# Side-chain swaps in a nanobody modelled against a GIY-YIG domain protein

The nanobody covered a mostly helical surface of its target, a GIY-YIG catalytic domain-containing protein from Oxalobacteraceae. Its CDR2 and CDR3 loops met a patch where two phenylalanines lay among arginine, asparagine and glutamine side chains. All structures and outcomes here came from computed predictions of the interface, not from measurements.

Target sequence: MKQANSRKAELKAAYKLSPPPAGVVVIRHIGSGRALIEASRNPEGLLNRHRFQLGFGQHRYAALQADWRRDGAAAFDCAVVETLEPSSDPAVDAEAELAALLARHLQGCARGAANSYL

Starting nanobody sequence: QVQLVESGGGSVQAGGSLRLSCAASGQTLSDLIVGWFRQAPGKEREGVAALASSLGLIYYADSVKGRFTVSLDNAKNTVYLQMNSLKPEDTALYYCAAKSLEGMGEAGLSAWQYWGQGTQVTVSA

Computed backbone of the complex, before any changes:
């Protein structure tokens, strides 16, 4: 379609070049509180990937897939729960900051715990 | 309203290749989630591959990963399933299906809004 407004196309390109903040996502089963907690440089994209896989019916975490199939997508809270603040300080290691952010969120929901899908 | 027409099925010997096509009219496939499903005699219909091209998302069932490839030709509004290293257990009626992006998380066959009529793939030992 070549009818797109040139200004609209420029705005879309500028928007795409604006990097989304890195952050932590949660997929939480509302009824049980069981959760999948992960960090990403593109947290909205990660949530889309999870929803896509769960909708297809073959997510890698079998317990999450089973709960999703039984209770439906509306039974889950899928959100970006925290993002990193941008920093102009060259001494700030963004990868380390993201790992520390994830570690704080995992303190209440450790890998292998009954309230975790990891 | 979307109409889907599959083609490219046929008979091949094990180890062979086929390329299935799913041509769409009524809506642009790049705006939808497109899936390939198959149903062998006496079995339930199962998902094979899916593509949400606008989001850069592709998925393959474990049984076909590494052997099948899904792709989209925007100009022809056509999705392909390239099937390599075919096995007798790949014998099935293959269906193309589509659904809206808003339905991305909805599971189950009933979540898929549009279906083709199917194309038969037969793989002999």
């Amino acid at each position: 379609m070549k009818q797109a407004n040139s200004r609209k196309a420029e705005l879309k390109a500028a928007y795409k070049l604006s990097p989304p903040p890195a952050g932590v996502v949660v997929i939480r089963h509302i009824g049980s509180g069981r959760a999948l907690i992960e960090a990403s440089r593109n947290p909205e994209g990660l949530l889309n990937r999870h929803r896509f896989q769960l909708g297809f019916g073959q997510h890698r975490y079998a317990a999450l897939q089973a709960d999703w199939r039984r209770d439906g997508a509306a039974a889950f809270d899928c959100a970006v729960v925290e993002t990193l603040e941008p920093s102009s300080d060259p001494a700030v290691d963004a990868e380390a900051e993201l790992a520390a952010l994830l570690a704080r969120h995992l303190q209440g929901c450790a890998r292998g715990a009954a309230n975790s899908y990891l | 309203q979307v109409q889907l027409v599959e083609s490219g099925g046929g008979s091949v010997q094990a180890g062979g290749s086929l390329r299935l096509s799913c041509a769409a009219s009524g809506q642009t496939l790049s705006d939808l989630i497109v899936g390939w499903f198959r149903q062998a005699p006496g079995k339930e219909r199962e998902g094979v591959a899916a593509l949400a091209s606008s989001l850069g998302l592709i998925y393959y069932a474990d049984s076909v990963k590494g052997r099948f490839t899904v792709s989209l030709d925007n100009a022809k509004n056509t999705v392909y399933l390239q099937m390599n290293s075919l096995k007798p257990e790949d014998t099935a009626l293959y269906y193309c299906a589509a659904k809206s992006l808003e339905g991305m998380g909805e599971a189950g066959l009933s979540a898929w809004q549009y279906w083709g009529q199917g194309t038969q793939v037969t793989v002999s030992a």

Residues were numbered sequentially along each chain, without an antibody numbering scheme. Each trial was built on and compared with the working design, the best up to that point.

Trial 1. In CDR2, alanine 50 was changed to leucine and leucine 57 to threonine. Ala50 had rested against target Phe52 and Phe56, and Leu57 against target Asn48, Arg49 and Phe52. The prediction was that the pair greatly weakened binding. No reliable complex emerged, so crowding at position 50 and lost packing at 57 were only possible explanations.

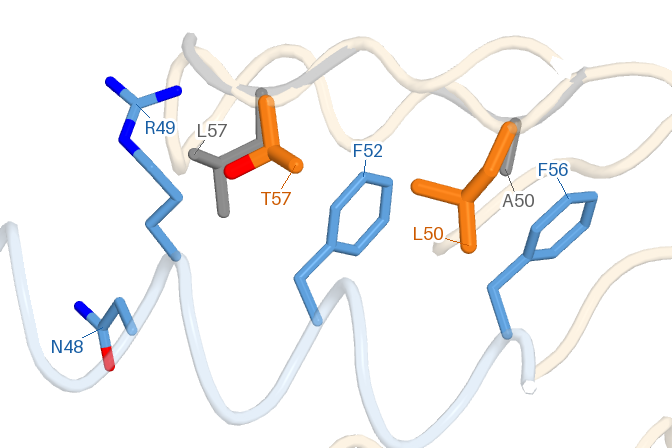
Leucine 57 to threonine and alanine 50 to leucine, overlaid on the earlier pose, with old side chains gray, new ones orange, and target Asn48, Arg49, Phe52 and Phe56 blue. Here and below, any dashes link polar atoms that lie close in one sampled model; the text goes by what most predictions agree on, which may be fewer bonds.

Trial 2. The swaps were leucine 57 to phenylalanine and, in CDR3, glycine 105 to serine. Leu57 had touched target Asn48, Arg49 and Phe52, while the Gly105 backbone had hydrogen-bonded to target Trp68. With both present, the binder's modelled hold loosened. Those contacts persisted and Ser105 added one with target Arg51, leaving the decline unexplained.

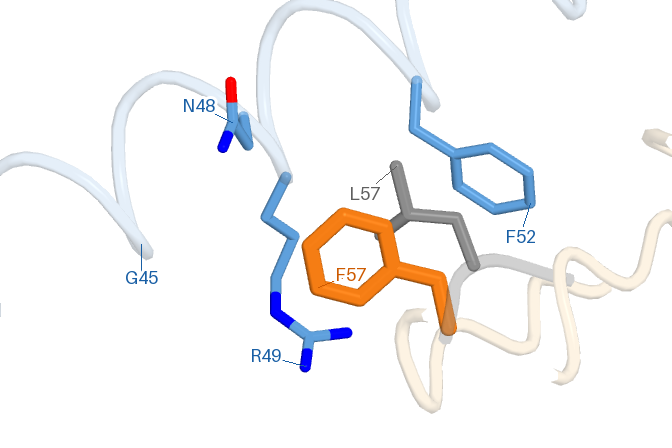
Leucine 57 to phenylalanine, beside target Gly45, Asn48, Arg49 and Phe52.

Trial 3. Glutamate 106 of CDR3, which had only grazed target Gly55, was changed to proline. Applied to the working design, this swap strongly disfavored predicted binding. The binder could not be placed with confidence. Proline restricts the backbone and may have distorted the loop carrying the neighboring contact residues.

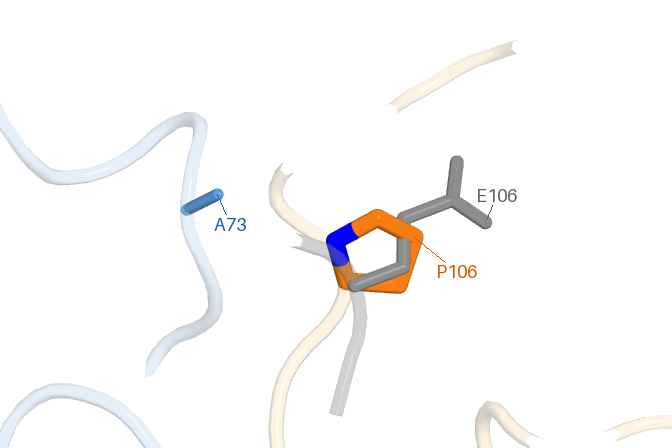
Glutamate 106 to proline, with target Ala73.

Trial 4. Leucine 57 was changed to asparagine and glycine 105 to arginine. The leucine had lain on target Asn48, Arg49 and Phe52, and the glycine had hydrogen-bonded to target Trp68. What the pair did was sharply reduce computed binding. No dependable pose remained. Lost nonpolar packing or a positive charge near target Arg51 could have contributed.

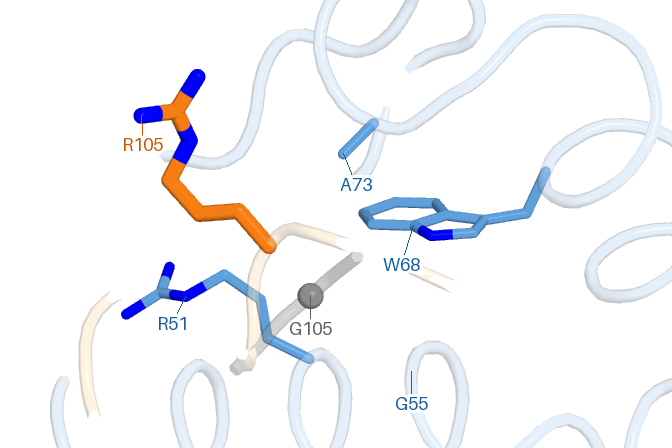
Glycine 105 to arginine, overlaid on the earlier pose with target Arg51, Gly55, Trp68 and Ala73.

Trial 5. In CDR2, leucine 51 was changed to tyrosine and tyrosine 59 to asparagine. Leu51 had scarcely reached target Phe52, whereas Tyr59 had covered target Phe52, Gln53, Phe56 and Gln58 and hydrogen-bonded to the Gln58 backbone. The predicted effect on binding was favorable, and both swaps entered the working design. Tyr51 remained peripheral. Asn59 lost Gln58, kept the other three contacts and hydrogen-bonded to the backbone of target Phe52. That bond may have helped, although neither swap was tested alone.

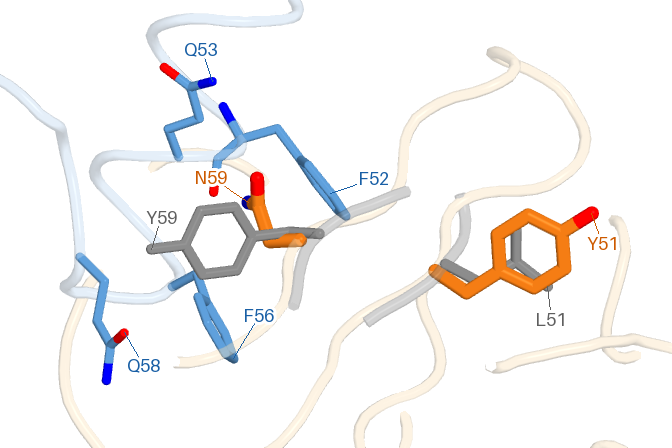
Tyrosine 59 to asparagine and leucine 51 to tyrosine, with target Phe52, Gln53, Phe56 and Gln58.

Trial 6. Methionine 104 of CDR3, which had sat against target Asn48, Arg51 and Phe52, was changed to isoleucine. The swap was predicted to strengthen binding and was kept. Ile104 met the same three residues, while binder Ile33 lost touch with target Phe52, so the contacts did not explain the gain. A less flexible nonpolar side chain may have fitted the site better.

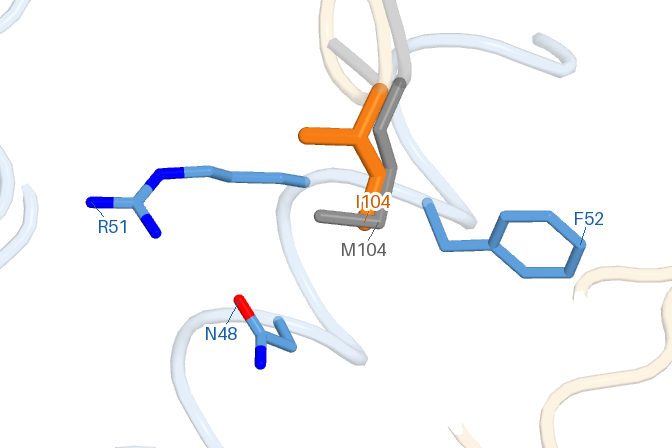
Methionine 104 to isoleucine, with target Asn48, Arg51 and Phe52.

Trial 7. The swaps were alanine 52 to tryptophan, in CDR2, and glycine 105 to histidine. Binder Ala52 had touched target Phe52, and Gly105 had hydrogen-bonded to target Trp68. With these in place, the computed grip loosened greatly. Both residues kept their partners, with Trp52 adding target Asn48 and His105 adding target Arg51 and Ala73. Binder Ile33 and Asp62 also gained contacts, but Leu57 and Ile104 both lost target Asn48, suggesting that the added bulk displaced existing packing.

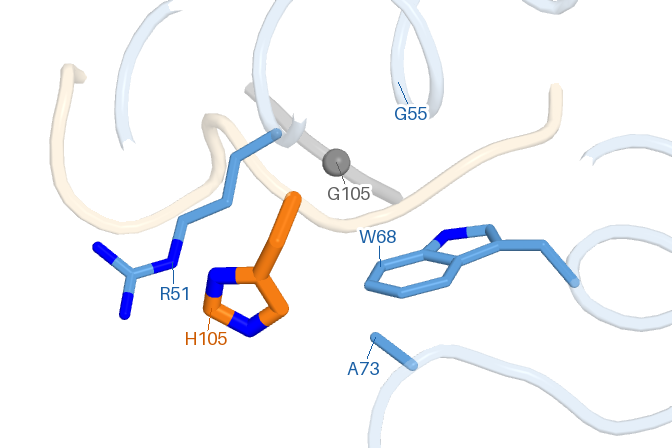
Glycine 105 to histidine, with target Arg51, Gly55, Trp68 and Ala73.

Trial 8. Alanine 52 was changed to phenylalanine and asparagine 59 to isoleucine. Both had touched target Phe52, with Asn59 also bonding to its backbone and contacting target Phe56. Introduced into the working design, the pair disfavored modelled binding. The new phenylalanine still met target Phe52, Ile59 spread over target Phe52, Gln53, Phe56 and Gln58, and binder Phe37 and Trp112 reached target Phe56. The lost hydrogen bond or the bulk at binder position 52 may have outweighed this extra packing.

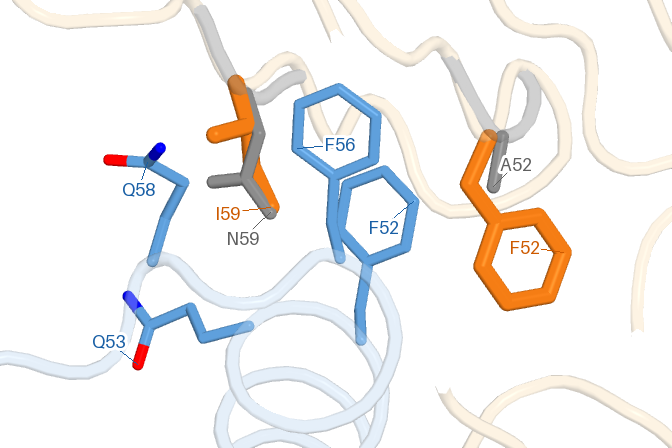
Asparagine 59 to isoleucine and alanine 52 to phenylalanine, with target Phe52, Gln53, Phe56 and Gln58.

Trial 9. Alanine 50 was changed to leucine and leucine 57 to lysine. Ala50 had faced both target phenylalanines, and Leu57 had contacted target Asn48, Arg49 and Phe52. What these swaps did was cut predicted binding severely. As in trial 1, no trustworthy pose resulted. The shared Leu50 suggested limited room there, although lysine near target Arg49 could also have been repelled.

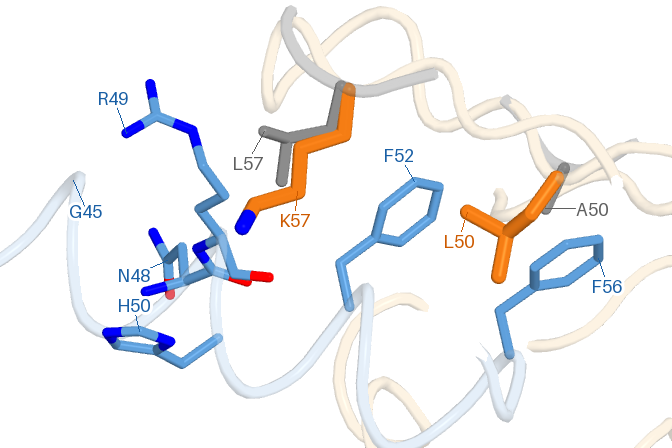
Leucine 57 to lysine and alanine 50 to leucine, overlaid on the earlier pose near target Asn48, Arg49, Phe52 and Phe56.

Trial 10. Glycine 105, whose backbone had bonded to target Trp68, was changed to histidine alone. Its computed effect on binding was strongly unfavorable. His105 kept the bond and reached target Arg51 and Ala73, and binder Gly47 gained a backbone hydrogen bond to target Gln58, but Ile104 again lost target Asn48. Histidine thus sufficed for a large decline without the tryptophan of trial 7, perhaps because a side chain here shifted the loop.

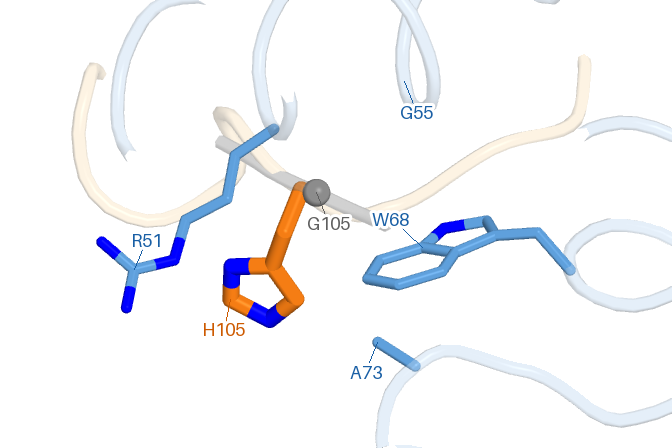
Glycine 105 to histidine, among target Arg51, Gly55, Trp68 and Ala73.

Trial 11. Isoleucine 104, which had nestled against target Asn48, Arg51 and Phe52, was changed to threonine. The swap was expected to weaken binding greatly. The binder had no well-defined placement. Threonine shares isoleucine's branching but is shorter and polar, and probably covered this site poorly.

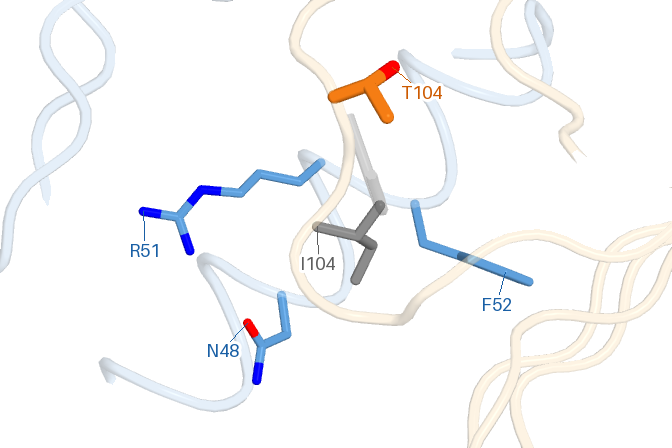
Isoleucine 104 to threonine, overlaid on the earlier pose with target Asn48, Arg51 and Phe52.

Trial 12. In CDR3, isoleucine 104 was changed to valine and glycine 108 to serine. Ile104 had spanned target Asn48, Arg51 and Phe52, while Gly108 had only brushed target Gly55. With both swaps present, the predicted hold became much looser. Val104 retained only target Phe52, and Ser108 made no consistent contact. Valine appeared too short, although an effect of serine on the loop could not be excluded.

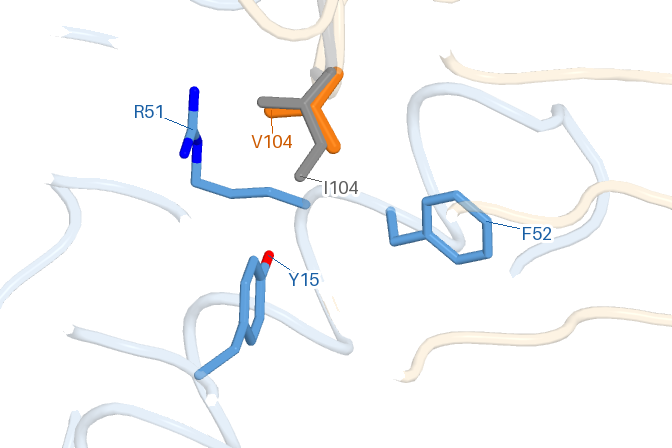
Isoleucine 104 to valine, with the old binder overlaid on the new pose beside target Tyr15, Arg51 and Phe52.

Trial 13. The swaps were leucine 57 to valine and glycine 105 to asparagine. Leu57 had leaned on target Asn48, Arg49 and Phe52, and Gly105 had bonded to target Trp68. Applied to the working design, they heavily disfavored computed binding. No credible complex was available to explain this, but the result agreed with earlier trials involving either position.

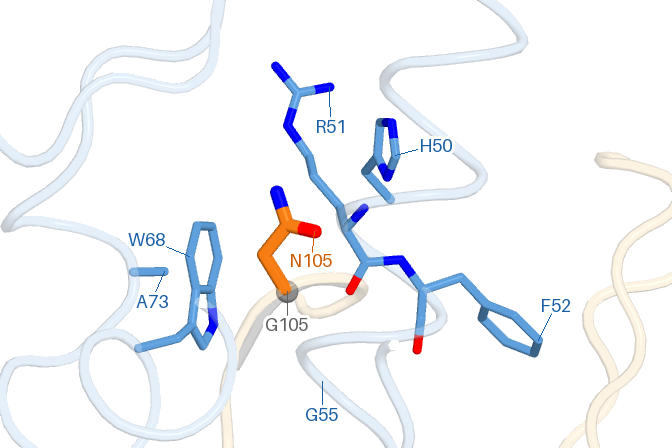
Glycine 105 to asparagine, overlaid on the earlier pose near target Arg51, Gly55, Trp68 and Ala73.

Trial 14. Isoleucine 104, in contact with target Asn48, Arg51 and Phe52, was changed to arginine. What this did was greatly reduce modelled binding. Arg104 hydrogen-bonded to target Asn48, and binder Ile33 regained target Phe52, but the new positive charge lay close to target Arg51. Repulsion and lost nonpolar packing probably outweighed the gains.

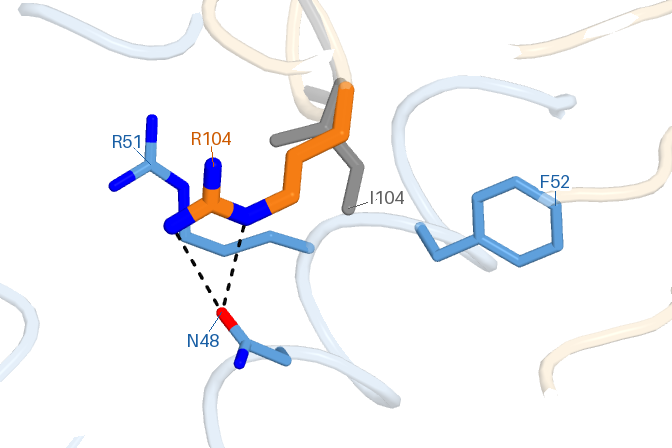
Isoleucine 104 to arginine, with target Asn48, Arg51 and Phe52.

Trial 15. Asparagine 59 was changed to glutamate and, in CDR3, alanine 107 to leucine. Asn59 had touched both target phenylalanines and bonded to the Phe52 backbone, while Ala107 had met only target Gly55. The predicted effect on binding was favorable, and both swaps were kept. Glu59 lay against target Phe52, Gln53 and Phe56 and hydrogen-bonded to Gln53. Leu107 extended from target Gly55 to Trp68 and Arg69. Binder Ile33 regained target Phe52, and framework Tyr60 and Asp62 formed backbone hydrogen bonds to target Gln58. Wider packing and new polar contacts may both have helped, but the two swaps were not separated.

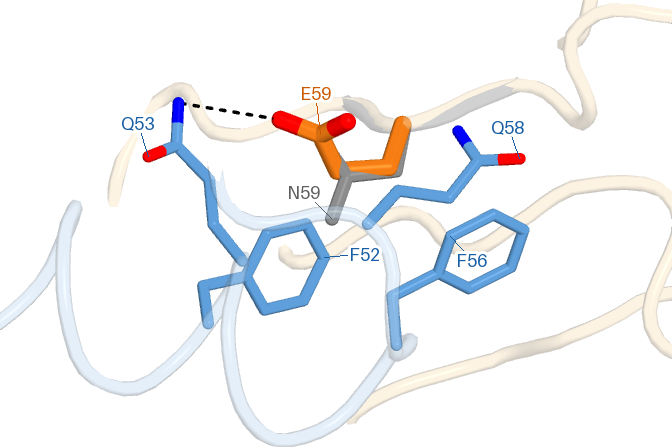
Asparagine 59 to glutamate, with the old binder overlaid on the new pose beside target Phe52, Gln53, Phe56 and Gln58.

The best design overall came from trial 15 and carried Tyr51, Glu59, Ile104 and Leu107. Its interface was confidently modelled, and its predicted binding was far better than that of the starting nanobody.

Final nanobody sequence: QVQLVESGGGSVQAGGSLRLSCAASGQTLSDLIVGWFRQAPGKEREGVAAYASSLGLIEYADSVKGRFTVSLDNAKNTVYLQMNSLKPEDTALYYCAAKSLEGIGELGLSAWQYWGQGTQVTVSA

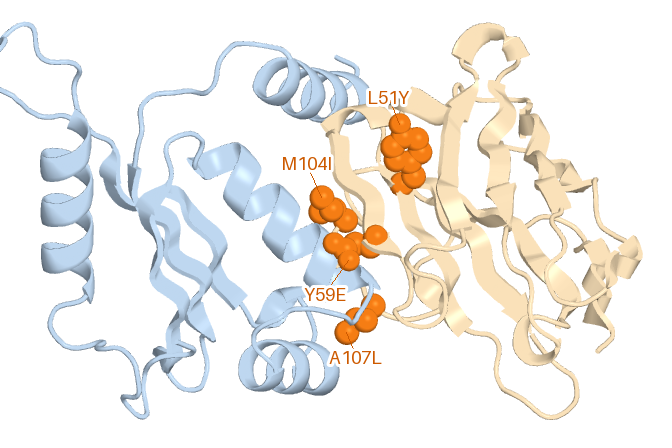
The whole final complex, with the target pale blue, the binder pale orange and side chains that differ from the start as orange spheres.

Overall, the predictions favored a binder that surrounded target Phe52 with Ile33, Ala50, Ala52, Leu57, Glu59 and Ile104, with Ala50 and Glu59 also covering target Phe56. Binder Asp31, Ser54, Leu55, Leu101 and Glu102 met another helical stretch, where Asp31 formed salt bridges with target Lys8 and Lys12, but these positions were never varied.

Single swaps gave the clearest guidance. Binder position 104 favored a sizeable nonpolar side chain, with isoleucine ahead of methionine, and position 105 did best as glycine, bonding through its backbone to target Trp68. Threonine or arginine at 104, histidine at 105 and proline at 106 were the choices to avoid. Paired swaps suggested, less firmly, keeping small alanines at 50 and 52 and leucine at 57, with a polar, hydrogen-bonding side chain at 59 and leucine at 107. Added contacts alone did not ensure better predicted binding, particularly where they came at the cost of packing on target Asn48.